# Minibinder edits against a glutathione transferase

A tryptophan, with its broad indole ring, marks one end of the binding site on this glutathione transferase from Aculeata, possibly shown here as a single domain. Two helices of an 89-residue minibinder run from that ring across a largely helical surface.

Target: MPLNIHDIRHKIAAFHYEEDEKVKTAKRKAAEETLPFILERLDQQVKENDGYFYDGTLSWADLTFVALLDYLNFMYKSDLIENYENLKLLEKKVLLLPKIKNWIERRPVSEF

Starting binder: GDDDDDDEEEKKMIKEAFEEFRFLIEDLRPMIEKYKEKKKKKKDAGEAEKELKKLIRIREKTKVILEVMMDEFFDDDELRKAFKKALKQ

Here is the predicted structure of the unmutated complex.
């Protein structure tokens, strides 16, 4: 089962909400050492399924992953999938869906 | 049958995704409030406004993607209603 988003979120939240700077730094380092194992497997799964998490077709699982990315990146303070080309291509495909693309291309009203 | 087992597995995974989205929305709320308060205090107000705009955009982008998922990728009206109810919070 494909996403392990719960595990990703927990590893990031562990340092994001940590108030002790020494412990926070150690937890962030631990996350940086373990997240690649999860992300590499997800990237390989997308590669093996012709660009999607399941059966070579766009599904709710793909949208779920992409919908959570900005939240996770905000807490991580970096692009989680920067080095994972298949995940980046999947993100692009989801964001090009018409309703999502149109929302993205609208400029937010300034000052909101 | 095998088809029945696949349906049950998919329903379980959809419920797990729902819990992640519910957690995300409930987690974003206090983060947004935190930066609203920092913005009011004027110290670091520019930084707080930048972070606030990011969080609001994350919330709204997540909602749009969820709407597409619910409208185009869910067959279960009960789950669709539950997602919409959770998003209103």
């Amino acid at each position: 089962m494909p996403l392990n988003i719960h595990d990703i979120r927990h590893k990031i939240a562990a340092f994001h909400y940590e108030e002790d700077e020494k412990v926070k730094t150690a937890k962030r380092k631990a996350a940086e050492e373990t997240l690649p194992f999860i992300l590499e497997r997800l990237d390989q799964q997308v590669k093996e399924n012709d660009g999607y998490f399941y059966d070579g077709t766009l599904s709710w699982a793909d949208l779920t992953f992409v919908a959570l990315l900005d939240y996770l990146n905000f807490m991580y303070k970096s692009d989680l999938i920067e080095n994972y080309e298949n995940l980046k291509l999947l993100e692009k495909k989801v964001l090009l869906l018409p309703k999502i693309k149109n929302w993205i291309e609208r400029r937010p009203v300034s000052e909101f | 049958g095998d088809d029945d087992d696949d349906d049950e597995e998919e329903k379980k995974m959809i419920k797990e995704a729902f819990e992640e989205f519910r957690f995300l929305i409930e987690d974003l709320r206090p983060m947004i409030e935190k930066y609203k308060e920092k913005k009011k205090k004027k110290k670091d107000a520019g930084e707080a406004e930048k972070e606030l705009k990011k969080l609001i955009r994350i919330r709204e982008k997540t909602k749009v993607i969820l709407e597409v998922m619910m409208d185009e990728f869910f067959d279960d009206d009960e789950l669709r209603k539950a997602f919409k109810k959770a998003l209103k919070q």

Every structure and every shift in binding described here comes from prediction, with no measurement behind it. Each design makes one edit to the binder and is compared with the parent, the best sequence up to that point.

## The rim and the tryptophan patch

Design 1 makes E51K in the binder's second helix, and the modelled interface holds steady. E51 forms a salt bridge with the target's K77, whereas lysine brings a like charge near it and rests on the target's F74. The new contact may offset the repulsion, or the bridge may be worth little. The parent stays.

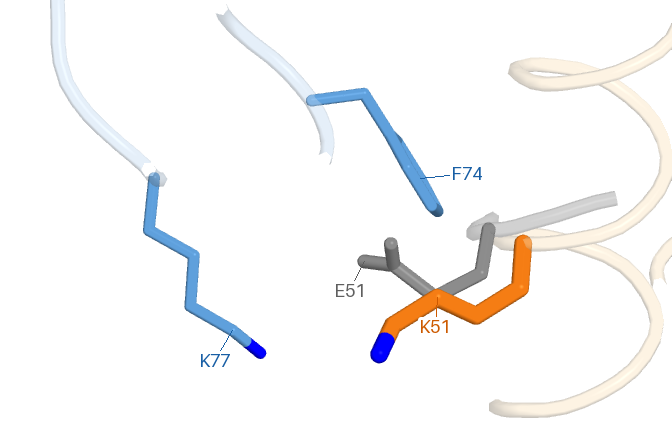
E51K beside the target's F74 and K77, with the old side chain gray, the new one orange and target residues blue. Each close-up shows one of several predicted models, with close polar atoms joined by dashes; only those that persist from model to model count as bonds in the text.

With E20I, in the first helix, the modelled interface is about level. Glutamate hydrogen-bonds to the target's H6 and pairs with its R9, while isoleucine lies against its T64 and L68. The binder's E16 takes over the bond to H6, which, along with the nonpolar packing, may compensate. The edit is not kept.

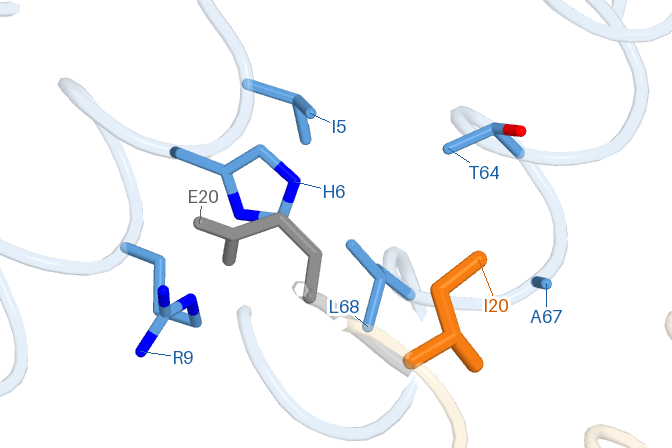
E20I with the target's H6, R9, T64 and L68.

M69L, in the second helix, also leaves the modelled interface much as it was. Leucine keeps methionine's contacts with the target's W60, the landmark tryptophan, and L63, and adds T64. A nonpolar side chain of similar bulk seems to serve equally well, and methionine remains.

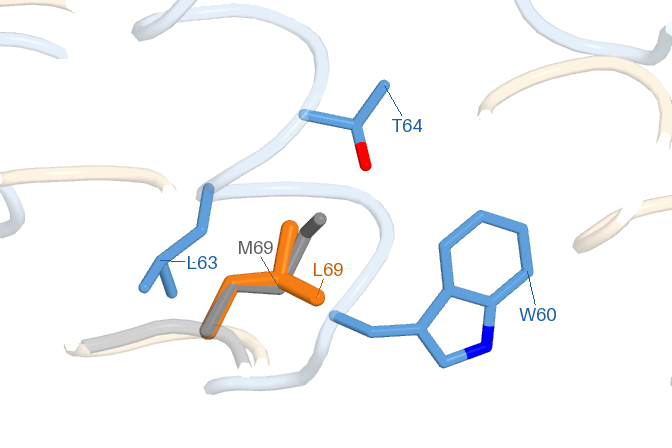
M69L by the target's W60, L63 and T64.

## Along the two helices

Design 4 introduces E60K, and the modelled interface deteriorates. Both side chains lie against the target's W103, and the binder's Y35 gains a contact with the target's F74, so the contacts do not explain the loss. The charge reversal may be responsible.

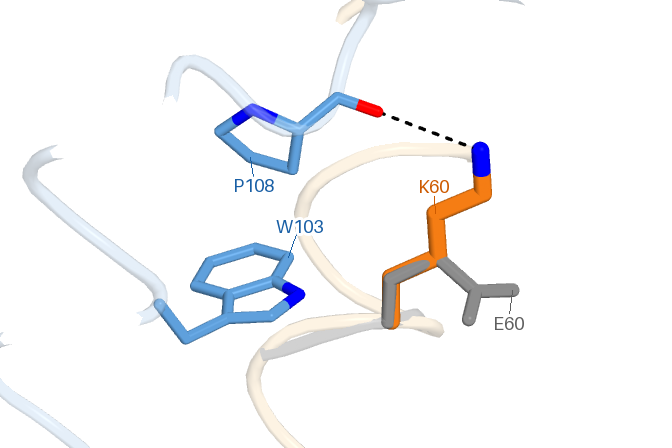
E60K near the target's W103 and P108.

The modelled interface deteriorates with V68P as well. Valine nestles among the target's L63, K99 and I100, but proline makes no lasting contact. Proline also lacks the amide hydrogen that a helix needs, and distortion could explain why the binder's K61 loses touch with the target's L95.

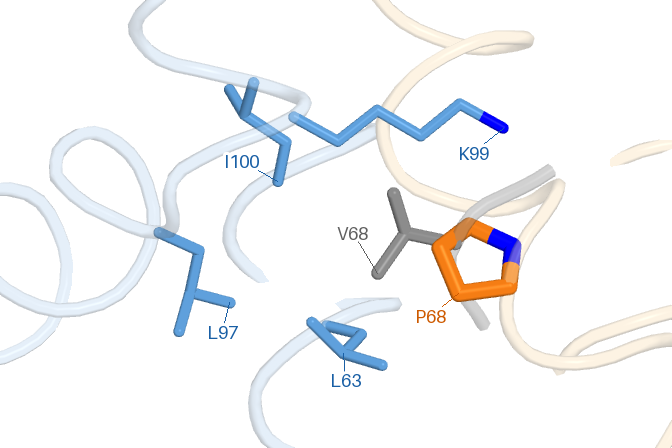
V68P among the target's L63, L97, K99 and I100.

Design 6 tries E20R, and the modelled interface deteriorates. Arginine only grazes the target's H6, giving up both the hydrogen bond and the salt bridge to R9. Unlike isoleucine, it finds no replacement packing, and its positive charge probably sits poorly near R9.

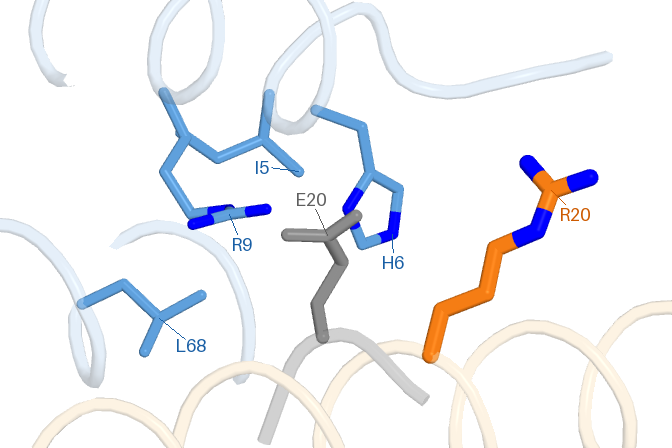
E20R with the target's H6, R9 and L68.

After K61Y, the modelled interface deteriorates sharply. Lysine does two jobs here: its hydrocarbon stem packs by the target's L95 and W103, and its charged tip pairs with D70. Tyrosine merely brushes D70, and the salt bridge from the binder's E67 to the target's K99 disappears too. The spot appears to suit a slender, flexible cation much better than a rigid ring.

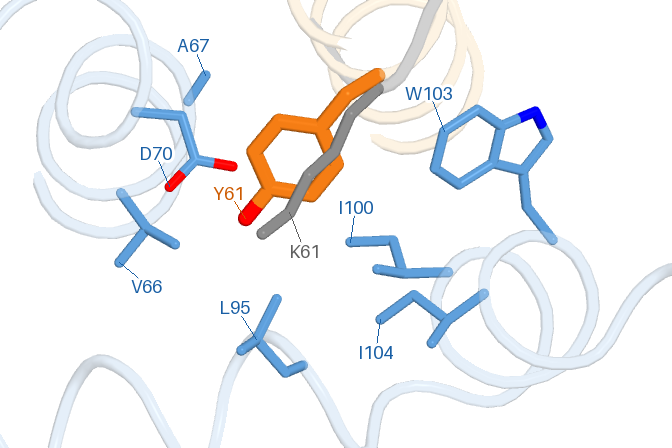
K61Y amid the target's D70, L95 and W103.

F73Y makes no appreciable difference to the modelled interface. Either ring covers the target's L58, S59, W60 and L63, and tyrosine also reaches L97. There seems to be room for the hydroxyl but little reward for it, so the starting sequence is still the parent.

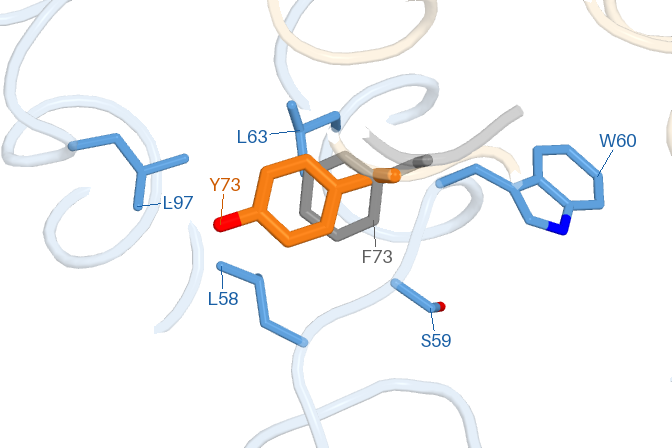
F73Y against the target's L58, S59, W60, L63 and L97.

## Between the arginine and tyrosine patch and the central helix

In design 9, D27F, the modelled interface deteriorates. Aspartate hydrogen-bonds to the target's Y17 and Y71, whereas phenylalanine can only lean on Y71. The bond from the binder's T62 to the backbone of the target's A67 is also lost. Although the two tyrosines are aromatic, their hydroxyls apparently favor a small polar partner.

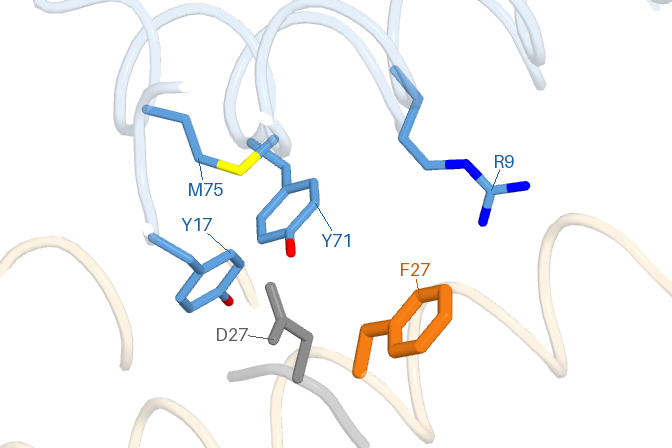
D27F beside the target's Y17 and Y71.

The modelled interface stays about the same with F23S. The ring's packing against the target's R9 gives way to hydrogen bonds with that residue, and the binder's D27 gains a bridge to R9 while losing its bond to Y17. These exchanges seem to balance, and phenylalanine stays.

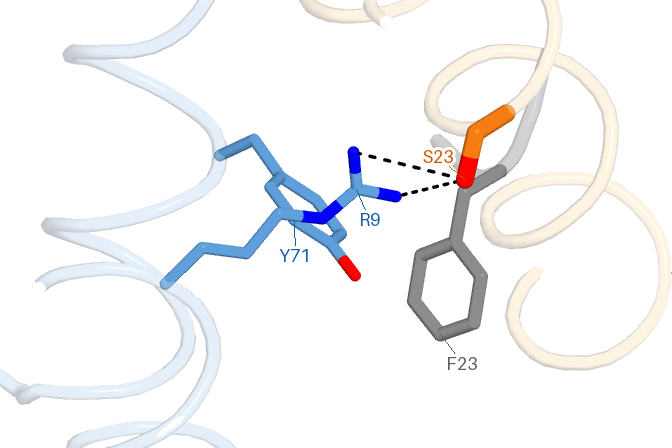
F23S with the target's R9 and Y71.

Design 11 carries M69T, and the modelled interface deteriorates. Threonine still touches the target's W60 but no longer meets L63, which both methionine and leucine reach. It is probably too short, and its branching next to the backbone is less comfortable in a helix.

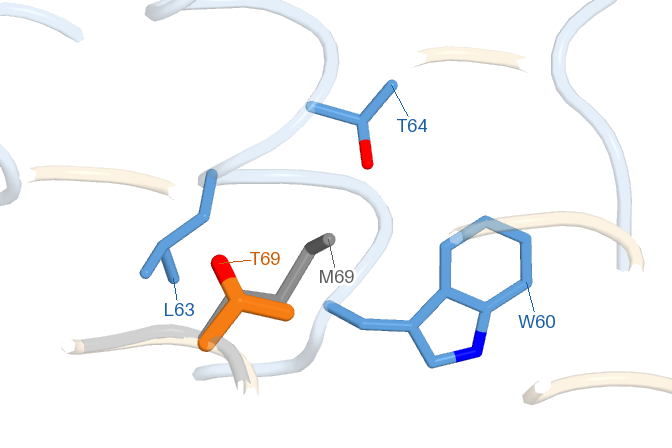
M69T by the target's W60, L63 and T64.

With L24A, the modelled interface improves. Leucine touches the target's L68 and Y71, and alanine only Y71. The binder's F21 also loses its contact with L68, so added packing cannot explain the gain. A small, helix-favoring residue may let the first helix settle more easily against the target. This design becomes the parent.

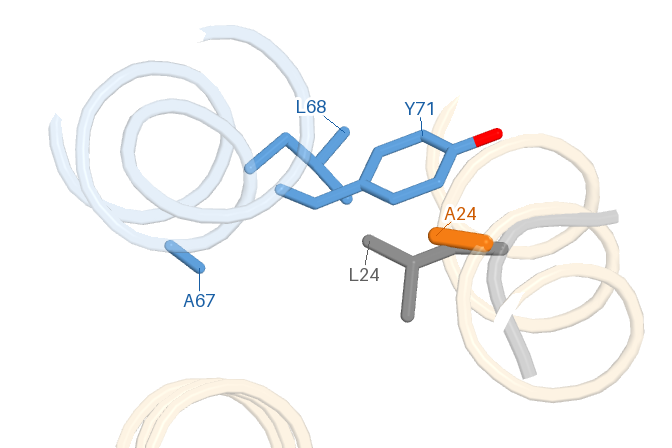
L24A facing the target's A67, L68 and Y71.

A24I follows, and the modelled interface deteriorates relative to the new parent. Isoleucine restores contact with the target's L68, but the binder's T62 loses its bond to the A67 backbone. Both larger side chains fare worse than alanine, which suggests that space here is tight. Alanine stays.

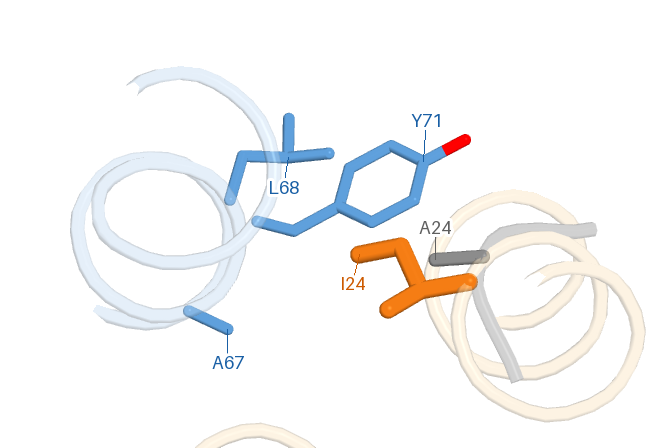
A24I facing the target's A67, L68 and Y71.

Design 14 makes F21M, and the modelled interface improves. In the parent, phenylalanine touches the target's T64 and A67. Methionine keeps both and reaches L68, while the binder's T62 now packs against A67. A flexible chain plausibly follows this surface better than a flat ring does. The parent now carries both L24A and F21M.

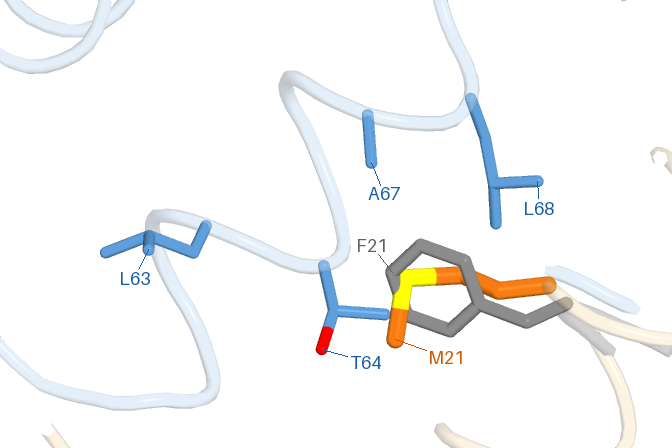
F21M over the target's L63, T64, A67 and L68.

## The flanks of the site

M69Q leaves the modelled interface essentially unchanged. Glutamine retains the packing on the target's W60 and L63, and adds hydrogen bonds to the W60 backbone and T64. Those bonds may just repay the cost of taking an amide out of water. Across the variants at this position, reach appears to matter more than polarity. Methionine is retained.

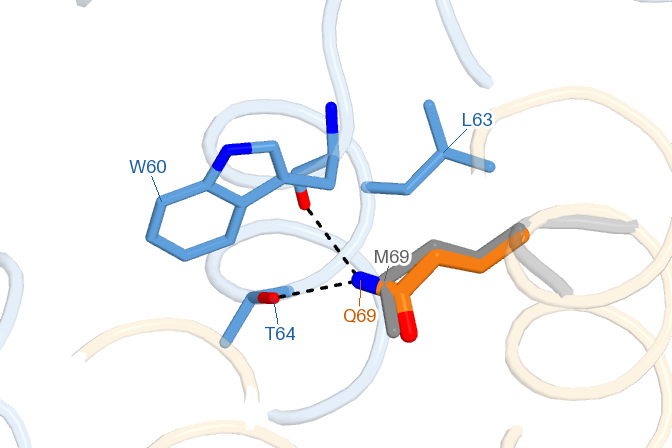
M69Q by the target's W60, L63 and T64.

Design 16 applies E51K to the current parent, and the modelled interface again holds steady. Here glutamate only skims the target's F74 and K77, while lysine rests on F74 with its charge close to K77. Charge seems to count for little at this position, and the edit is dropped.

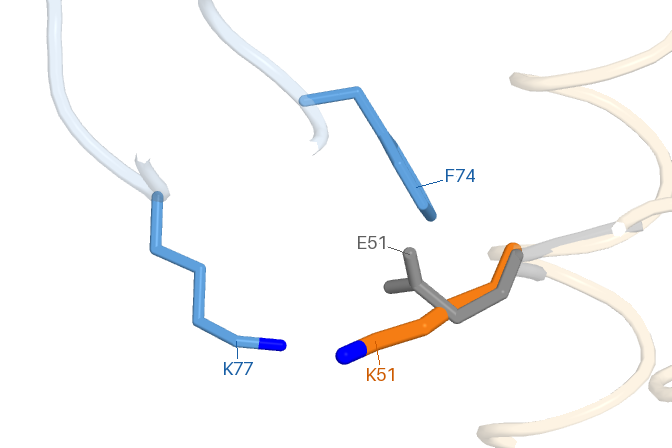
E51K beside the target's F74 and K77.

Under E20K, the modelled interface deteriorates. The parent's glutamate packs against the target's I5 and H6 and pairs with R9, but lysine makes only a glancing contact with L68. As with arginine, the binder's D27 picks up a bridge to R9, evidently without making up the loss.

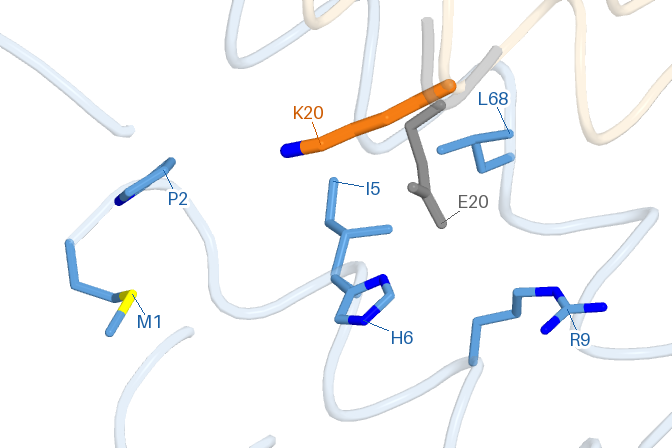
E20K with the target's I5, H6, R9 and L68.

Design 18, F23I, neither improves the modelled interface nor sets it back. Isoleucine lies against the target's R9 just as phenylalanine does. Taken with the serine result, this suggests that the position has no need of a ring. The parent stands.

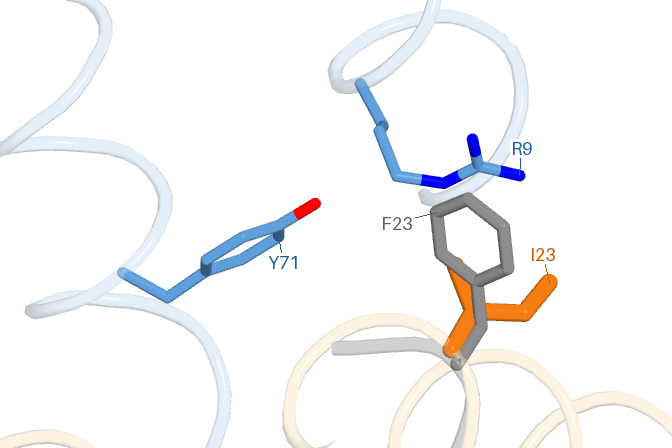
F23I with the target's R9 and Y71.

## The whole interface

The best sequence overall is design 14, which combines L24A and F21M. Its modelled interface improves greatly on the starting one and is predicted with confidence.

Final binder: GDDDDDDEEEKKMIKEAFEEMRFAIEDLRPMIEKYKEKKKKKKDAGEAEKELKKLIRIREKTKVILEVMMDEFFDDDELRKAFKKALKQ

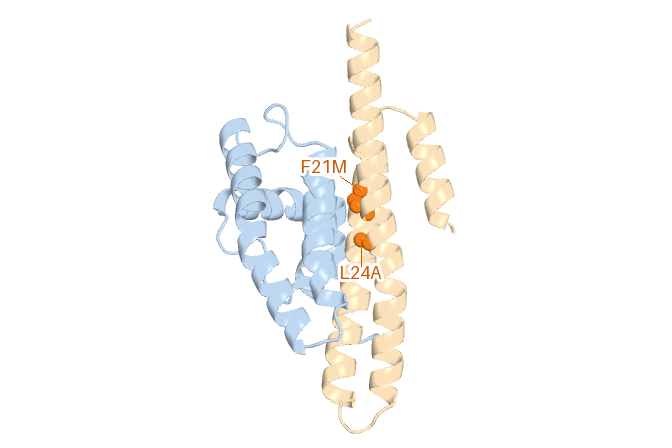
The final complex, with the target pale blue, the binder pale orange and the side chains that differ from the start as orange spheres.

The predictions favor a close fit over sheer bulk along the target's T64, A67, L68 and Y71, with flexible methionine at binder position 21 and alanine at 24. They also favor lysine at binder position 61, pairing with the target's D70, and aspartate at 27, bonding to the target's Y17 and Y71.

Around the target's W60, L63 and I100, the predictions favor valine at binder position 68 and a side chain long enough to reach L63 at 69. Either phenylalanine or tyrosine serves at 73. The binder's I58, T62 and I65 also sit centrally, though no edit tests them, while positions 23 and 51 tolerate the changes tried.

The predictions argue against positive charge at binder positions 20 and 60, aromatic rings at 27 and 61, bulk at 24, proline at 68 and short threonine at 69.